# Antibody Fv variants against an AcrR family regulator

The target is an AcrR family DNA-binding transcriptional regulator from Enterobacteriaceae.

Target sequence: MAISDTNRLRPPMQRRGHLRVQKILDAAAEIISDISIEKLTIQEVAKRSGTAPGSLYHFFPDIESVKASLKHSFDNKISEMLGAIKNKHVEQDWYSLPAGDLINTIFQPYANFLIENKAYLPLLLRINPDFTQSEFLAFLIYILECRNRNVAKSEIIREANFLHSLAIGTLQQAFQRDNTLPYEFIPKILHALALYLESTEVQLVKSE

Starting Fv, numbered sequentially along each chain: VH: EVTLKESGPALVKPTQTLTLTCTFSGFSANTFGLQVGWIRQPPGKALEWLANILWEDKKLYNPSLKNRLTISKDTSKNQVVLTMTNMDPVDTATYYCARAFRGLFAVWGQGTMVTVSS VL: DIQMTQSPSSLSASVGDRVTITCLASEDIRDYLAWYQQKPGKAPKLLIYAARILLSGVPSRFSGSGSGTDYTLTISSLQPEDFATYYCQQGDSTPFTFGGGTKVEIK

Folding the sequences together gives this model.
Amino acid sequence: MAISDTNRLRPPMQRRGHLRVQKILDAAAEIISDISIEKLTIQEVAKRSGTAPGSLYHFFPDIESVKASLKHSFDNKISEMLGAIKNKHVEQDWYSLPAGDLINTIFQPYANFLIENKAYLPLLLRINPDFTQSEFLAFLIYILECRNRNVAKSEIIREANFLHSLAIGTLQQAFQRDNTLPYEFIPKILHALALYLESTEVQLVKSE
Amino acid sequence: EVTLKESGPALVKPTQTLTLTCTFSGFSANTFGLQVGWIRQPPGKALEWLANILWEDKKLYNPSLKNRLTISKDTSKNQVVLTMTNMDPVDTATYYCARAFRGLFAVWGQGTMVTVSS
Amino acid sequence: DIQMTQSPSSLSASVGDRVTITCLASEDIRDYLAWYQQKPGKAPKLLIYAARILLSGVPSRFSGSGSGTDYTLTISSLQPEDFATYYCQQGDSTPFTFGGGTKVEIK
């Protein structure tokens, strides 16, 4: 996609330029994932992408413009993920699904995205540490509004932030420790979220 | 285990004010989305919703009765109180409190019968 | 106010019969619908919410269906313990309103 909407980026001239931008962004993501966001420099991105530094500066005037474009690329993937979820459901599902099914429907794809895009959380935490512009969080707020009619919006936002923080906080710690630990934690995170949400909505009453 | 229990007078004279207390256990007053509602049922008749109170102290009243109803809570005692003024014989009913959820009532108390007569 | 019209008001059926109870809302309630069972002298018990979702512990012979304004409770094979009055209730908007009830009598 074109990167012409940022004032720090120069638009690609042709399809070949578009492919070059993608190589640069892929290299930046690999540096963050494999090494650390602290090691993200123009020189390292150029080296890893096979792009001459002069050619890289044609597209990105500085490393901050690379970070911004990479975040935009991830935001597009999140939007596509949410679109795919929404296309498989009718609006009534957001308030009618049992808590466990809801959690699996929305948090499982998000967890899969986070595993497949390991650079996302380190980048997002550096750029937007309070998650105020998260499209996923906005969707979660909407869903909780559907499920909690007549509850104040501020209380819905606090609950959405809690659920989101539980998921990503636990995964962030897992990513920092071990490449296999996130895969172990995801089912446990989903189970914990489901039990918590269920406890706030409908309490099970033993049949006697 | 979630439980709710209604308490209050069994007999009320016309024009008097009815005060009912719902004492609950098995869920926290701090639970997100907590709602407690009151529903009544005249003998042999259908159920009628009266009022709900939410965790953040938001109150919802049946508009047909709103001038007669007051709902409040005491979180330190796990209690919700309903007050209904100017009682009339037509208000004779069993009164229930219930844990509400998405505009519906998940767990009910056993109910308390209130008779309004001279 | 959303009026809930429930039919029939009563029915008699034999053990093993399939029983169907209908609830019509005066306007679209977007599946914010509950079904309750009430036995004589007891409080109502929630069976189904969101039109079709059974609470844990409710026998699988109970099911809910419908959408928009038309909703149905079905008991696939009536059992002696199912003798009760059944109510629908909309939770879409205040005032929350109940149907008039359906009394199920077992022959």

All structures and outcomes here are computed predictions, and none has been confirmed by experiment.

## Heavy- and light-chain changes

### Light-chain Ile53 to Tyr

Ile53 in CDR-L2 only grazes target Ser96. With Tyr, predicted binding is about the same, and the change is not kept. The ring rests against target Ser96 and Pro98, but this extra contact apparently adds little.

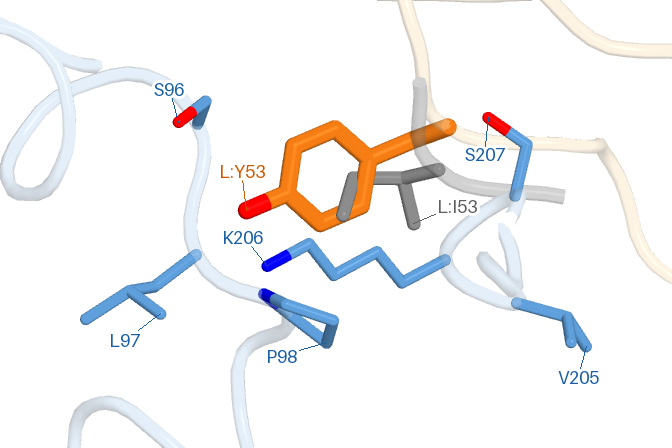
Light-chain Ile53 to Tyr near target Ser96 and Pro98, with the old side chain gray, the new one orange and target residues blue. Each close-up shows one of several predicted models, with close polar atoms joined by dashes; the discussion ignores those that don't recur across predictions.

### Heavy-chain Gln35 to Asp and Val107 to Leu

Gln35 in CDR-H1 brushes target Arg149, while Val107 in CDR-H3 has no steady contact. Together, the changes are predicted to impair binding severely and are dropped. The variant cannot be placed reliably on the target, so contacts offer no explanation.

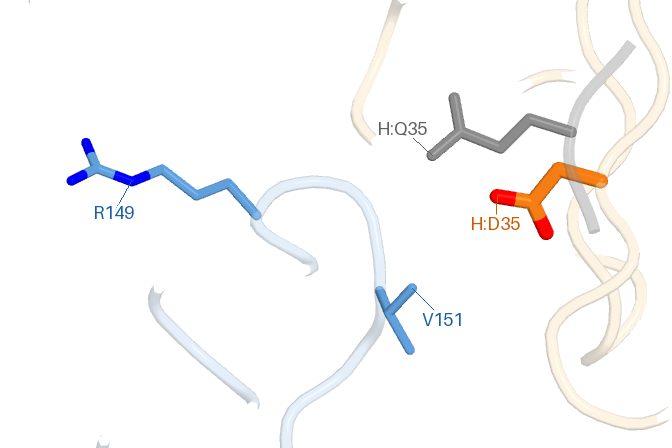
Heavy-chain Gln35 to Asp, with target Arg149 and Val151.

### Heavy-chain Phe32 to Pro and Trp55 to Gly

Phe32 in CDR-H1 nestles among target Asn148, Glu155, Ile156, Glu159 and Thr200, and Trp55 in CDR-H2 lies against Glu155. The variant is expected to bind far less strongly and is dropped. No dependable complex emerges. Removing two aromatic side chains probably costs packing and may reshape the loops.

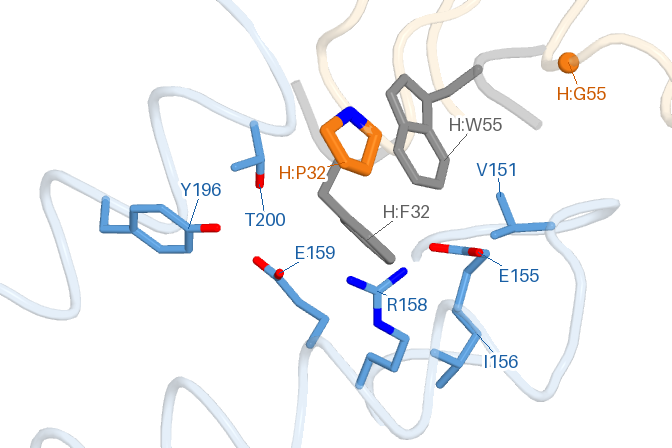
Heavy-chain Phe32 to Pro and Trp55 to Gly, overlaid on the earlier pose near target Glu155 and Ile156.

### Heavy-chain Trp55 to Arg

This step changes only Trp55, the ring against target Glu155. Predicted binding increases, making this the best design so far. Arg55 forms a salt bridge with Glu155, despite the like charge of target Arg158 nearby. Heavy-chain Gly33 gains a backbone hydrogen bond to Glu155, and heavy-chain Glu56 engages target Ser154 and Arg158. A more polar partner probably suits Glu155 better than the bulky indole.

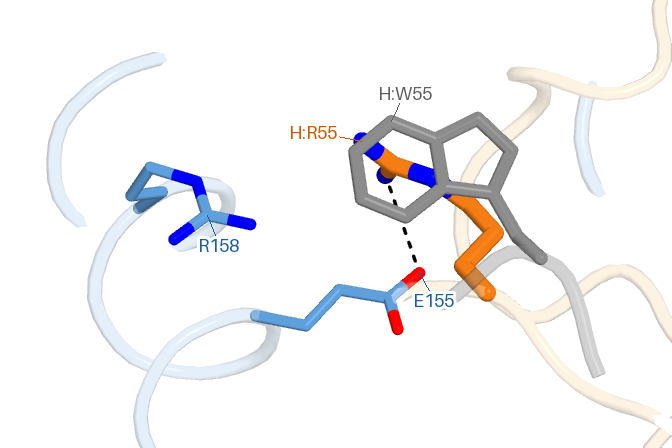
Heavy-chain Trp55 to Arg, with target Glu155 and Arg158.

### Heavy-chain Phe101 to Gln and light-chain Ser93 to Asp

Phe101 in CDR-H3 touches target Glu201 and Val202, while Ser93 in CDR-L3 has no lasting contact. The pair improves modelled binding, and both are carried forward. Gln101 hydrogen-bonds to the backbone of target Thr200, and Asp93 still lacks a steady partner. An amide may suit this stretch of backbone, though neither change is isolated.

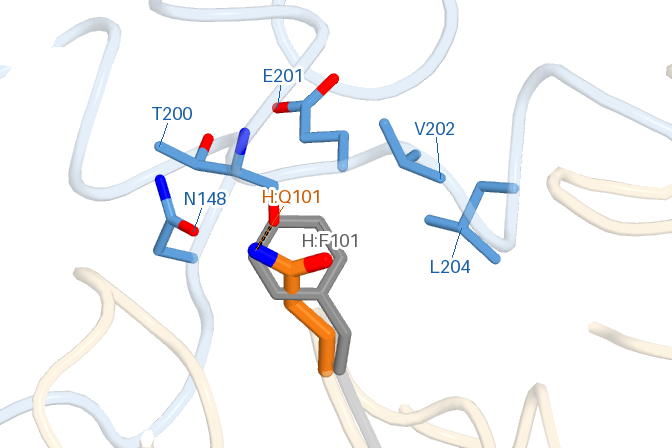
Heavy-chain Phe101 to Gln, with target Thr200, Glu201 and Val202.

### Heavy-chain Gly33 to Ala and Ala106 to Tyr

Gly33 in CDR-H1 bonds through its backbone to target Glu155, and Ala106 in CDR-H3 skims target Leu204. The variant is expected to bind about as strongly as the best design so far and is not kept. Ala33 adds contact with target Asn148 and Tyr106 with Val202, apparently without net benefit.

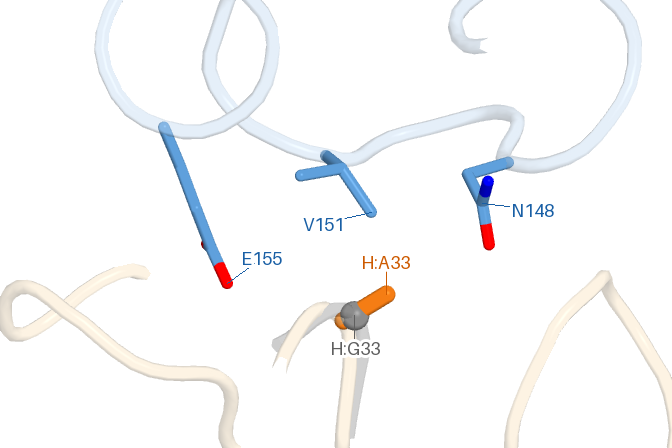
Heavy-chain Gly33 to Ala, with target Asn148 and Glu155.

### Heavy-chain Phe32 to Tyr and Arg99 to Lys

Phe32 contacts target Asn148, Glu155, Ile156 and Glu159, while Arg99 in CDR-H3 hydrogen-bonds to target Gln203. Predicted binding decreases, so both original residues stay. Tyr32 adds a hydrogen bond to Asn148, but Lys99 holds no steady contact and heavy-chain Gly33 loses its bond to Glu155. Either the added hydroxyl or lysine's shorter reach could be responsible.

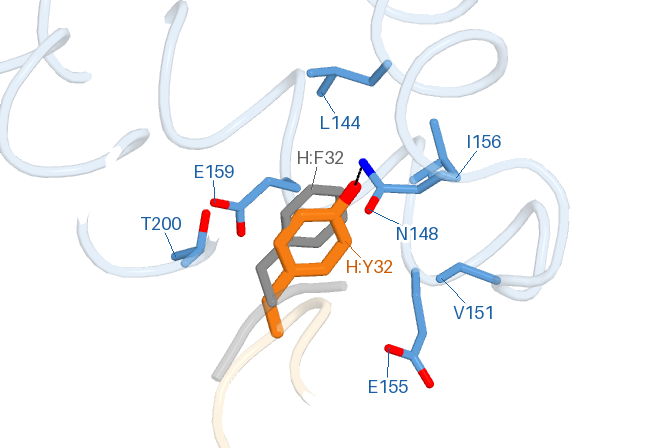
Heavy-chain Phe32 to Tyr, with target Asn148, Ile156 and Glu159.

### Heavy-chain Arg102 to Tyr and light-chain Tyr32 to Thr

Arg102 in CDR-H3 bonds to the backbones of target Tyr95 and Arg147 and forms a salt bridge with Glu201. Tyr32 in CDR-L1 lies against target Tyr95 and Arg149 and bonds to the Cys146 backbone. These changes are predicted to impair binding greatly and are discarded. The variant's placement is uncertain, plausibly because two well-connected side chains are replaced at once.

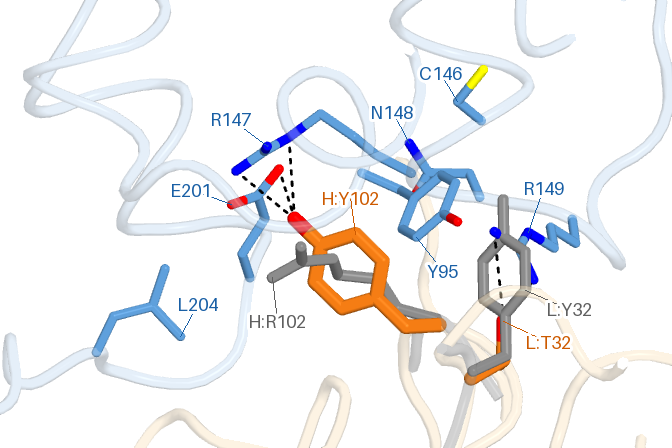
Heavy-chain Arg102 to Tyr and light-chain Tyr32 to Thr, with target Tyr95, Arg149 and Glu201.

### Heavy-chain Phe32 to Ser and Gln101 to Phe

Phe32 sits against the target helix bearing Ile156, and Gln101 bonds to the backbone of target Thr200. The variant is expected to bind far more weakly and is dropped. It yields no trustworthy pose. Since earlier designs tolerate Phe101, losing the ring at 32 is the likelier cause, although this step does not isolate it.

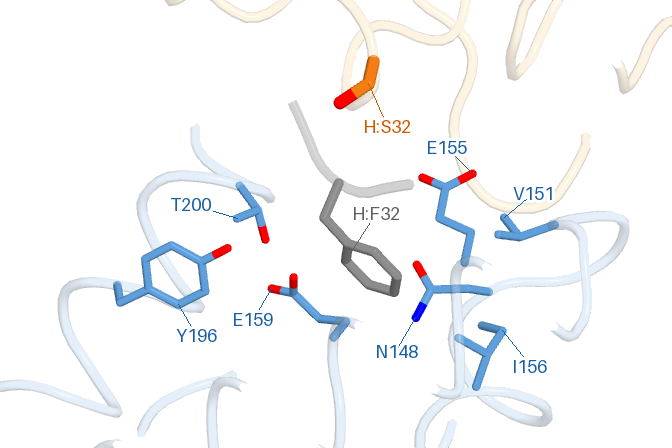
Heavy-chain Phe32 to Ser, overlaid on the earlier pose near target Ile156 and Glu159.

### Heavy-chain Leu104 to Trp

Leu104 in CDR-H3 touches target Leu204. With Trp, computed binding decreases, so Leu stays. Trp104 finds no stable contact, and heavy-chain Arg102 loses a backbone hydrogen bond to target Tyr95. The larger ring may unsettle the loop.

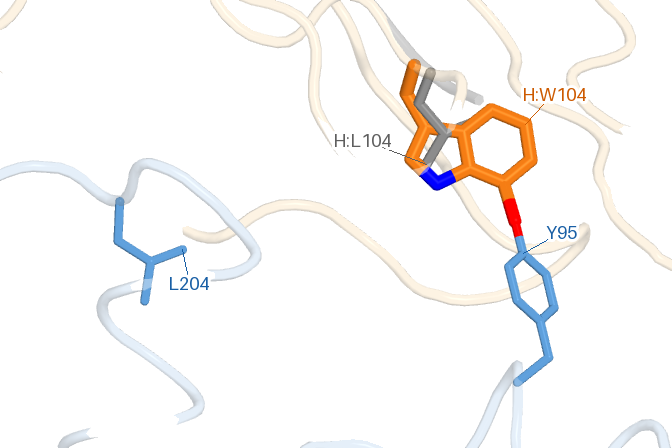
Heavy-chain Leu104 to Trp, with target Tyr95 and Leu204.

### Heavy-chain Leu34 to Phe and light-chain Arg30 to Lys

Leu34 in CDR-H1 has no steady target contact, and Arg30 in CDR-L1 sits near the like charge of target Arg149. The pair improves predicted binding and becomes part of the best design so far. Phe34 still lacks a target partner, while Lys30 just reaches target Gln92.

Elsewhere, light-chain Tyr32 gains a hydrogen bond to Arg149, and heavy-chain Arg99 replaces Gln101 in bonding to the target Thr200 backbone. Reduced repulsion or altered packing within the Fv could each contribute.

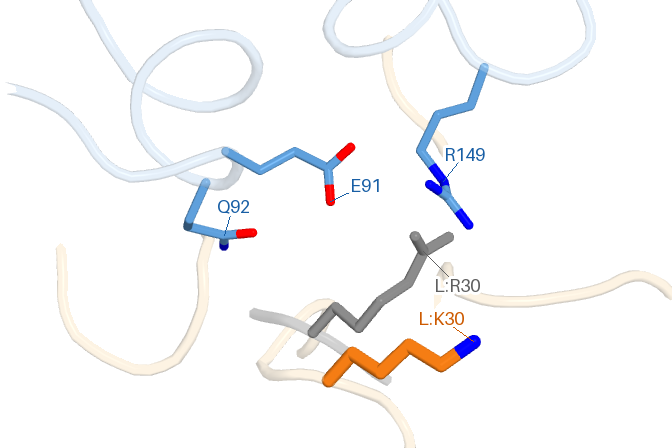
Light-chain Arg30 to Lys, with target Glu91, Gln92 and Arg149.

### Heavy-chain Phe32 to Tyr

Phe32 now touches target Asn148, Glu155, Ile156, Glu159 and Thr200. The Tyr variant is expected to bind less strongly and is set aside. Its ring keeps those contacts and adds a hydrogen bond to Asn148, but heavy-chain Thr31 and Arg99 both lose Thr200. Making room for the hydroxyl may disturb neighboring contacts.

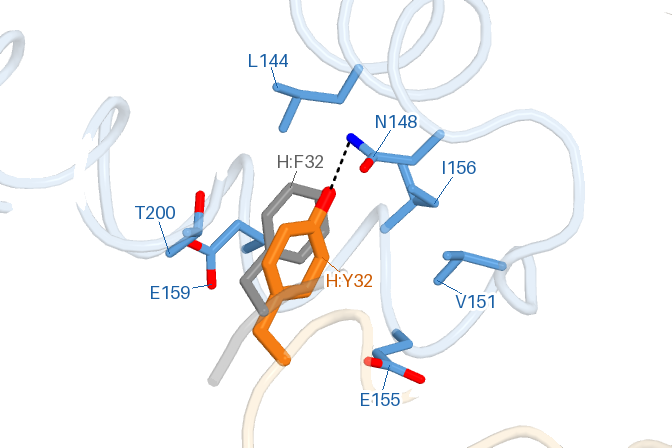
Heavy-chain Phe32 to Tyr, with target Asn148, Ile156 and Thr200.

### Heavy-chain Glu56 to Asn and Gln101 to His

Glu56 in CDR-H2 forms a salt bridge with target Arg158, and Gln101 now bonds to the backbone of target Val202. Predicted binding falls, and neither change is kept. Asn56 bonds to target Glu155 instead, while His101 rests against Glu201 and Val202 without a hydrogen bond. Either lost polar interaction might explain the decline.

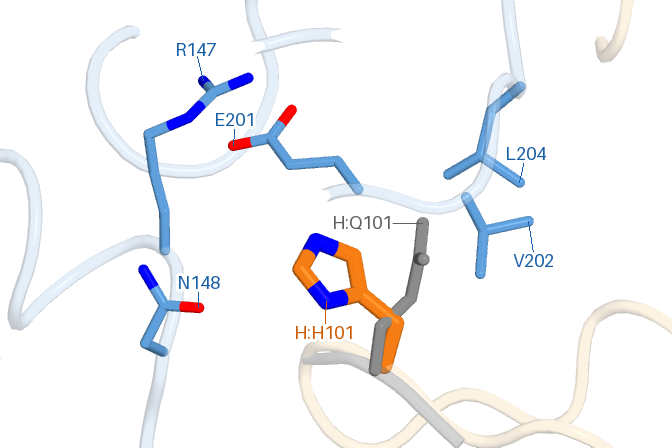
Heavy-chain Gln101 to His, with target Glu201 and Val202.

### Heavy-chain Leu54 to Phe and light-chain Leu55 to Val

Leu54 in CDR-H2 contacts target Val151, and Leu55 in CDR-L2 contacts target Leu204. The changes have essentially no effect on modelled binding and are not kept. Both contacts survive, and Phe54 also reaches target Asn150. Heavy-chain Arg55 loses its salt bridge, which suggests that the bridge is not essential.

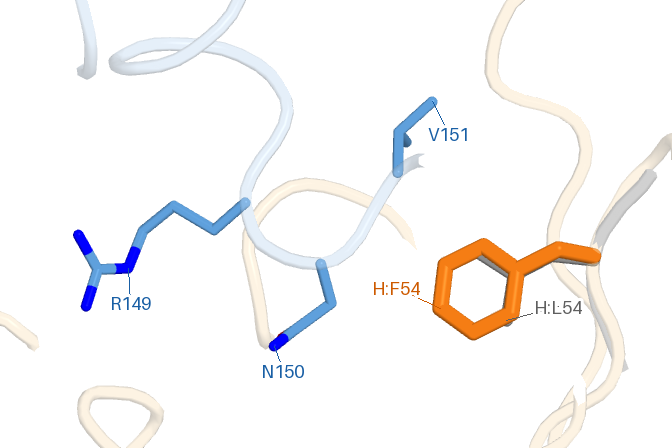
Heavy-chain Leu54 to Phe, with target Asn150 and Val151.

### Heavy-chain Arg99 to Tyr

Arg99 bonds to the backbone of target Thr200 and lies against Val202. The Tyr variant is predicted to bind less strongly, so Arg stays. Tyr99 makes no consistent contact, and heavy-chain Ala106 and Val107 also lose Val202. Arginine's long, flexible hydrogen-bond donor probably fits here better than a rigid ring.

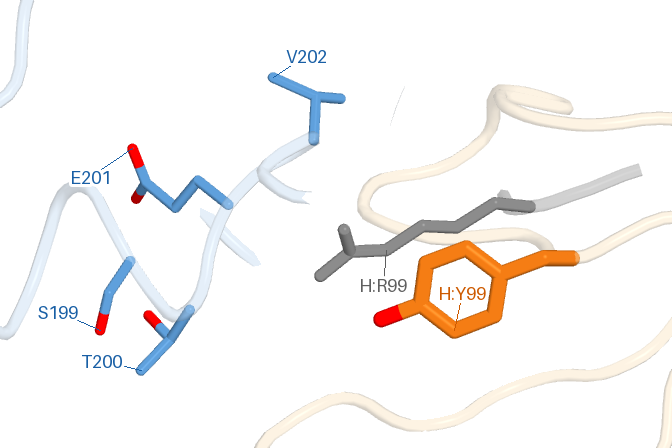
Heavy-chain Arg99 to Tyr, with target Thr200 and Val202.

### Heavy-chain Arg55 to Asn and Arg102 to Gln

Arg55 and Arg102 form salt bridges with target Glu155 and Glu201, respectively, but each also sits near a target arginine. Predicted binding is about unchanged, and both binder arginines stay. Asn55 hydrogen-bonds to Glu155, and Gln102 keeps a bond to the target Tyr95 backbone. Neutral amides may shed attraction and repulsion together while preserving polar contact.

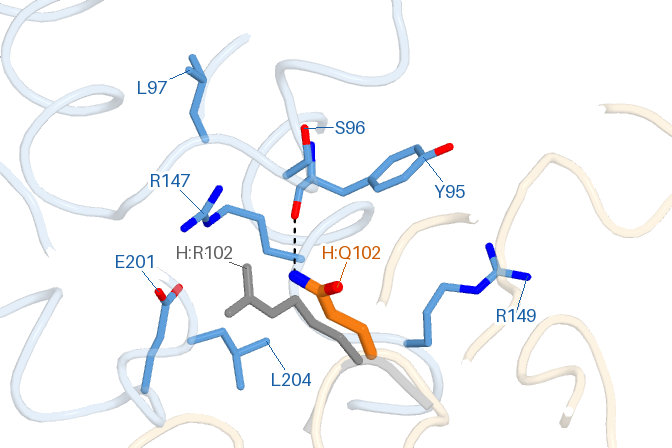
Heavy-chain Arg102 to Gln, with target Tyr95, Arg147 and Glu201.

## The final design and what the target favors

The overall best design carries heavy-chain Leu34 to Phe, Trp55 to Arg and Phe101 to Gln, with light-chain Arg30 to Lys and Ser93 to Asp. It is predicted to bind far better than the start, with a confidently modelled interface.

Final sequence: VH: EVTLKESGPALVKPTQTLTLTCTFSGFSANTFGFQVGWIRQPPGKALEWLANILREDKKLYNPSLKNRLTISKDTSKNQVVLTMTNMDPVDTATYYCARAQRGLFAVWGQGTMVTVSS VL: DIQMTQSPSSLSASVGDRVTITCLASEDIKDYLAWYQQKPGKAPKLLIYAARILLSGVPSRFSGSGSGTDYTLTISSLQPEDFATYYCQQGDDTPFTFGGGTKVEIK

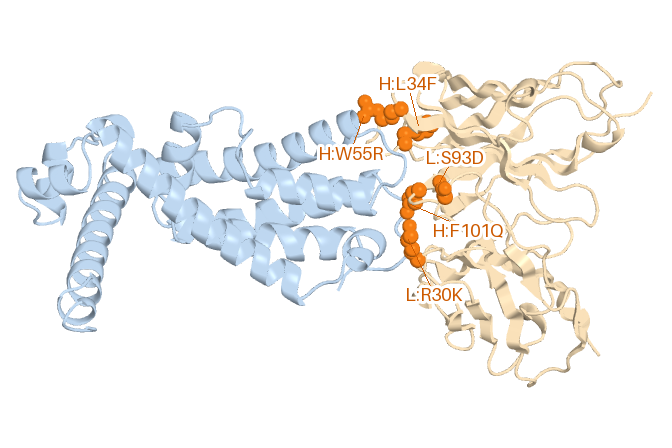
The final complex, with the target pale blue, the binder pale orange and side chains that differ from the start as orange spheres.

On the heavy chain, the predictions favor Phe32 against the target helix around Ile156, and Arg99 beside target Thr200 and Val202. They favor a polar partner for target Glu155 at position 55 and a flexible hydrogen-bond donor at 102, though positive charge appears optional when both change together. Evidence from paired changes also supports keeping Glu56 and Gln101.

On the light chain, Tyr32 and Asp92 engage target Arg149 in the model. Lys30 avoids the close like-charge contact there, but its individual benefit is untested.

The predictions argue against Tyr at heavy-chain 32 or 99 and Trp at 104. The largest predicted losses come from pairs that remove the heavy-chain Phe32 ring, replace heavy-chain Arg102 and light-chain Tyr32 together, or combine heavy-chain Asp35 with Leu107. Added rings at light-chain 53 and heavy-chain 54 or 106 make more contact, but those variants show no predicted gain.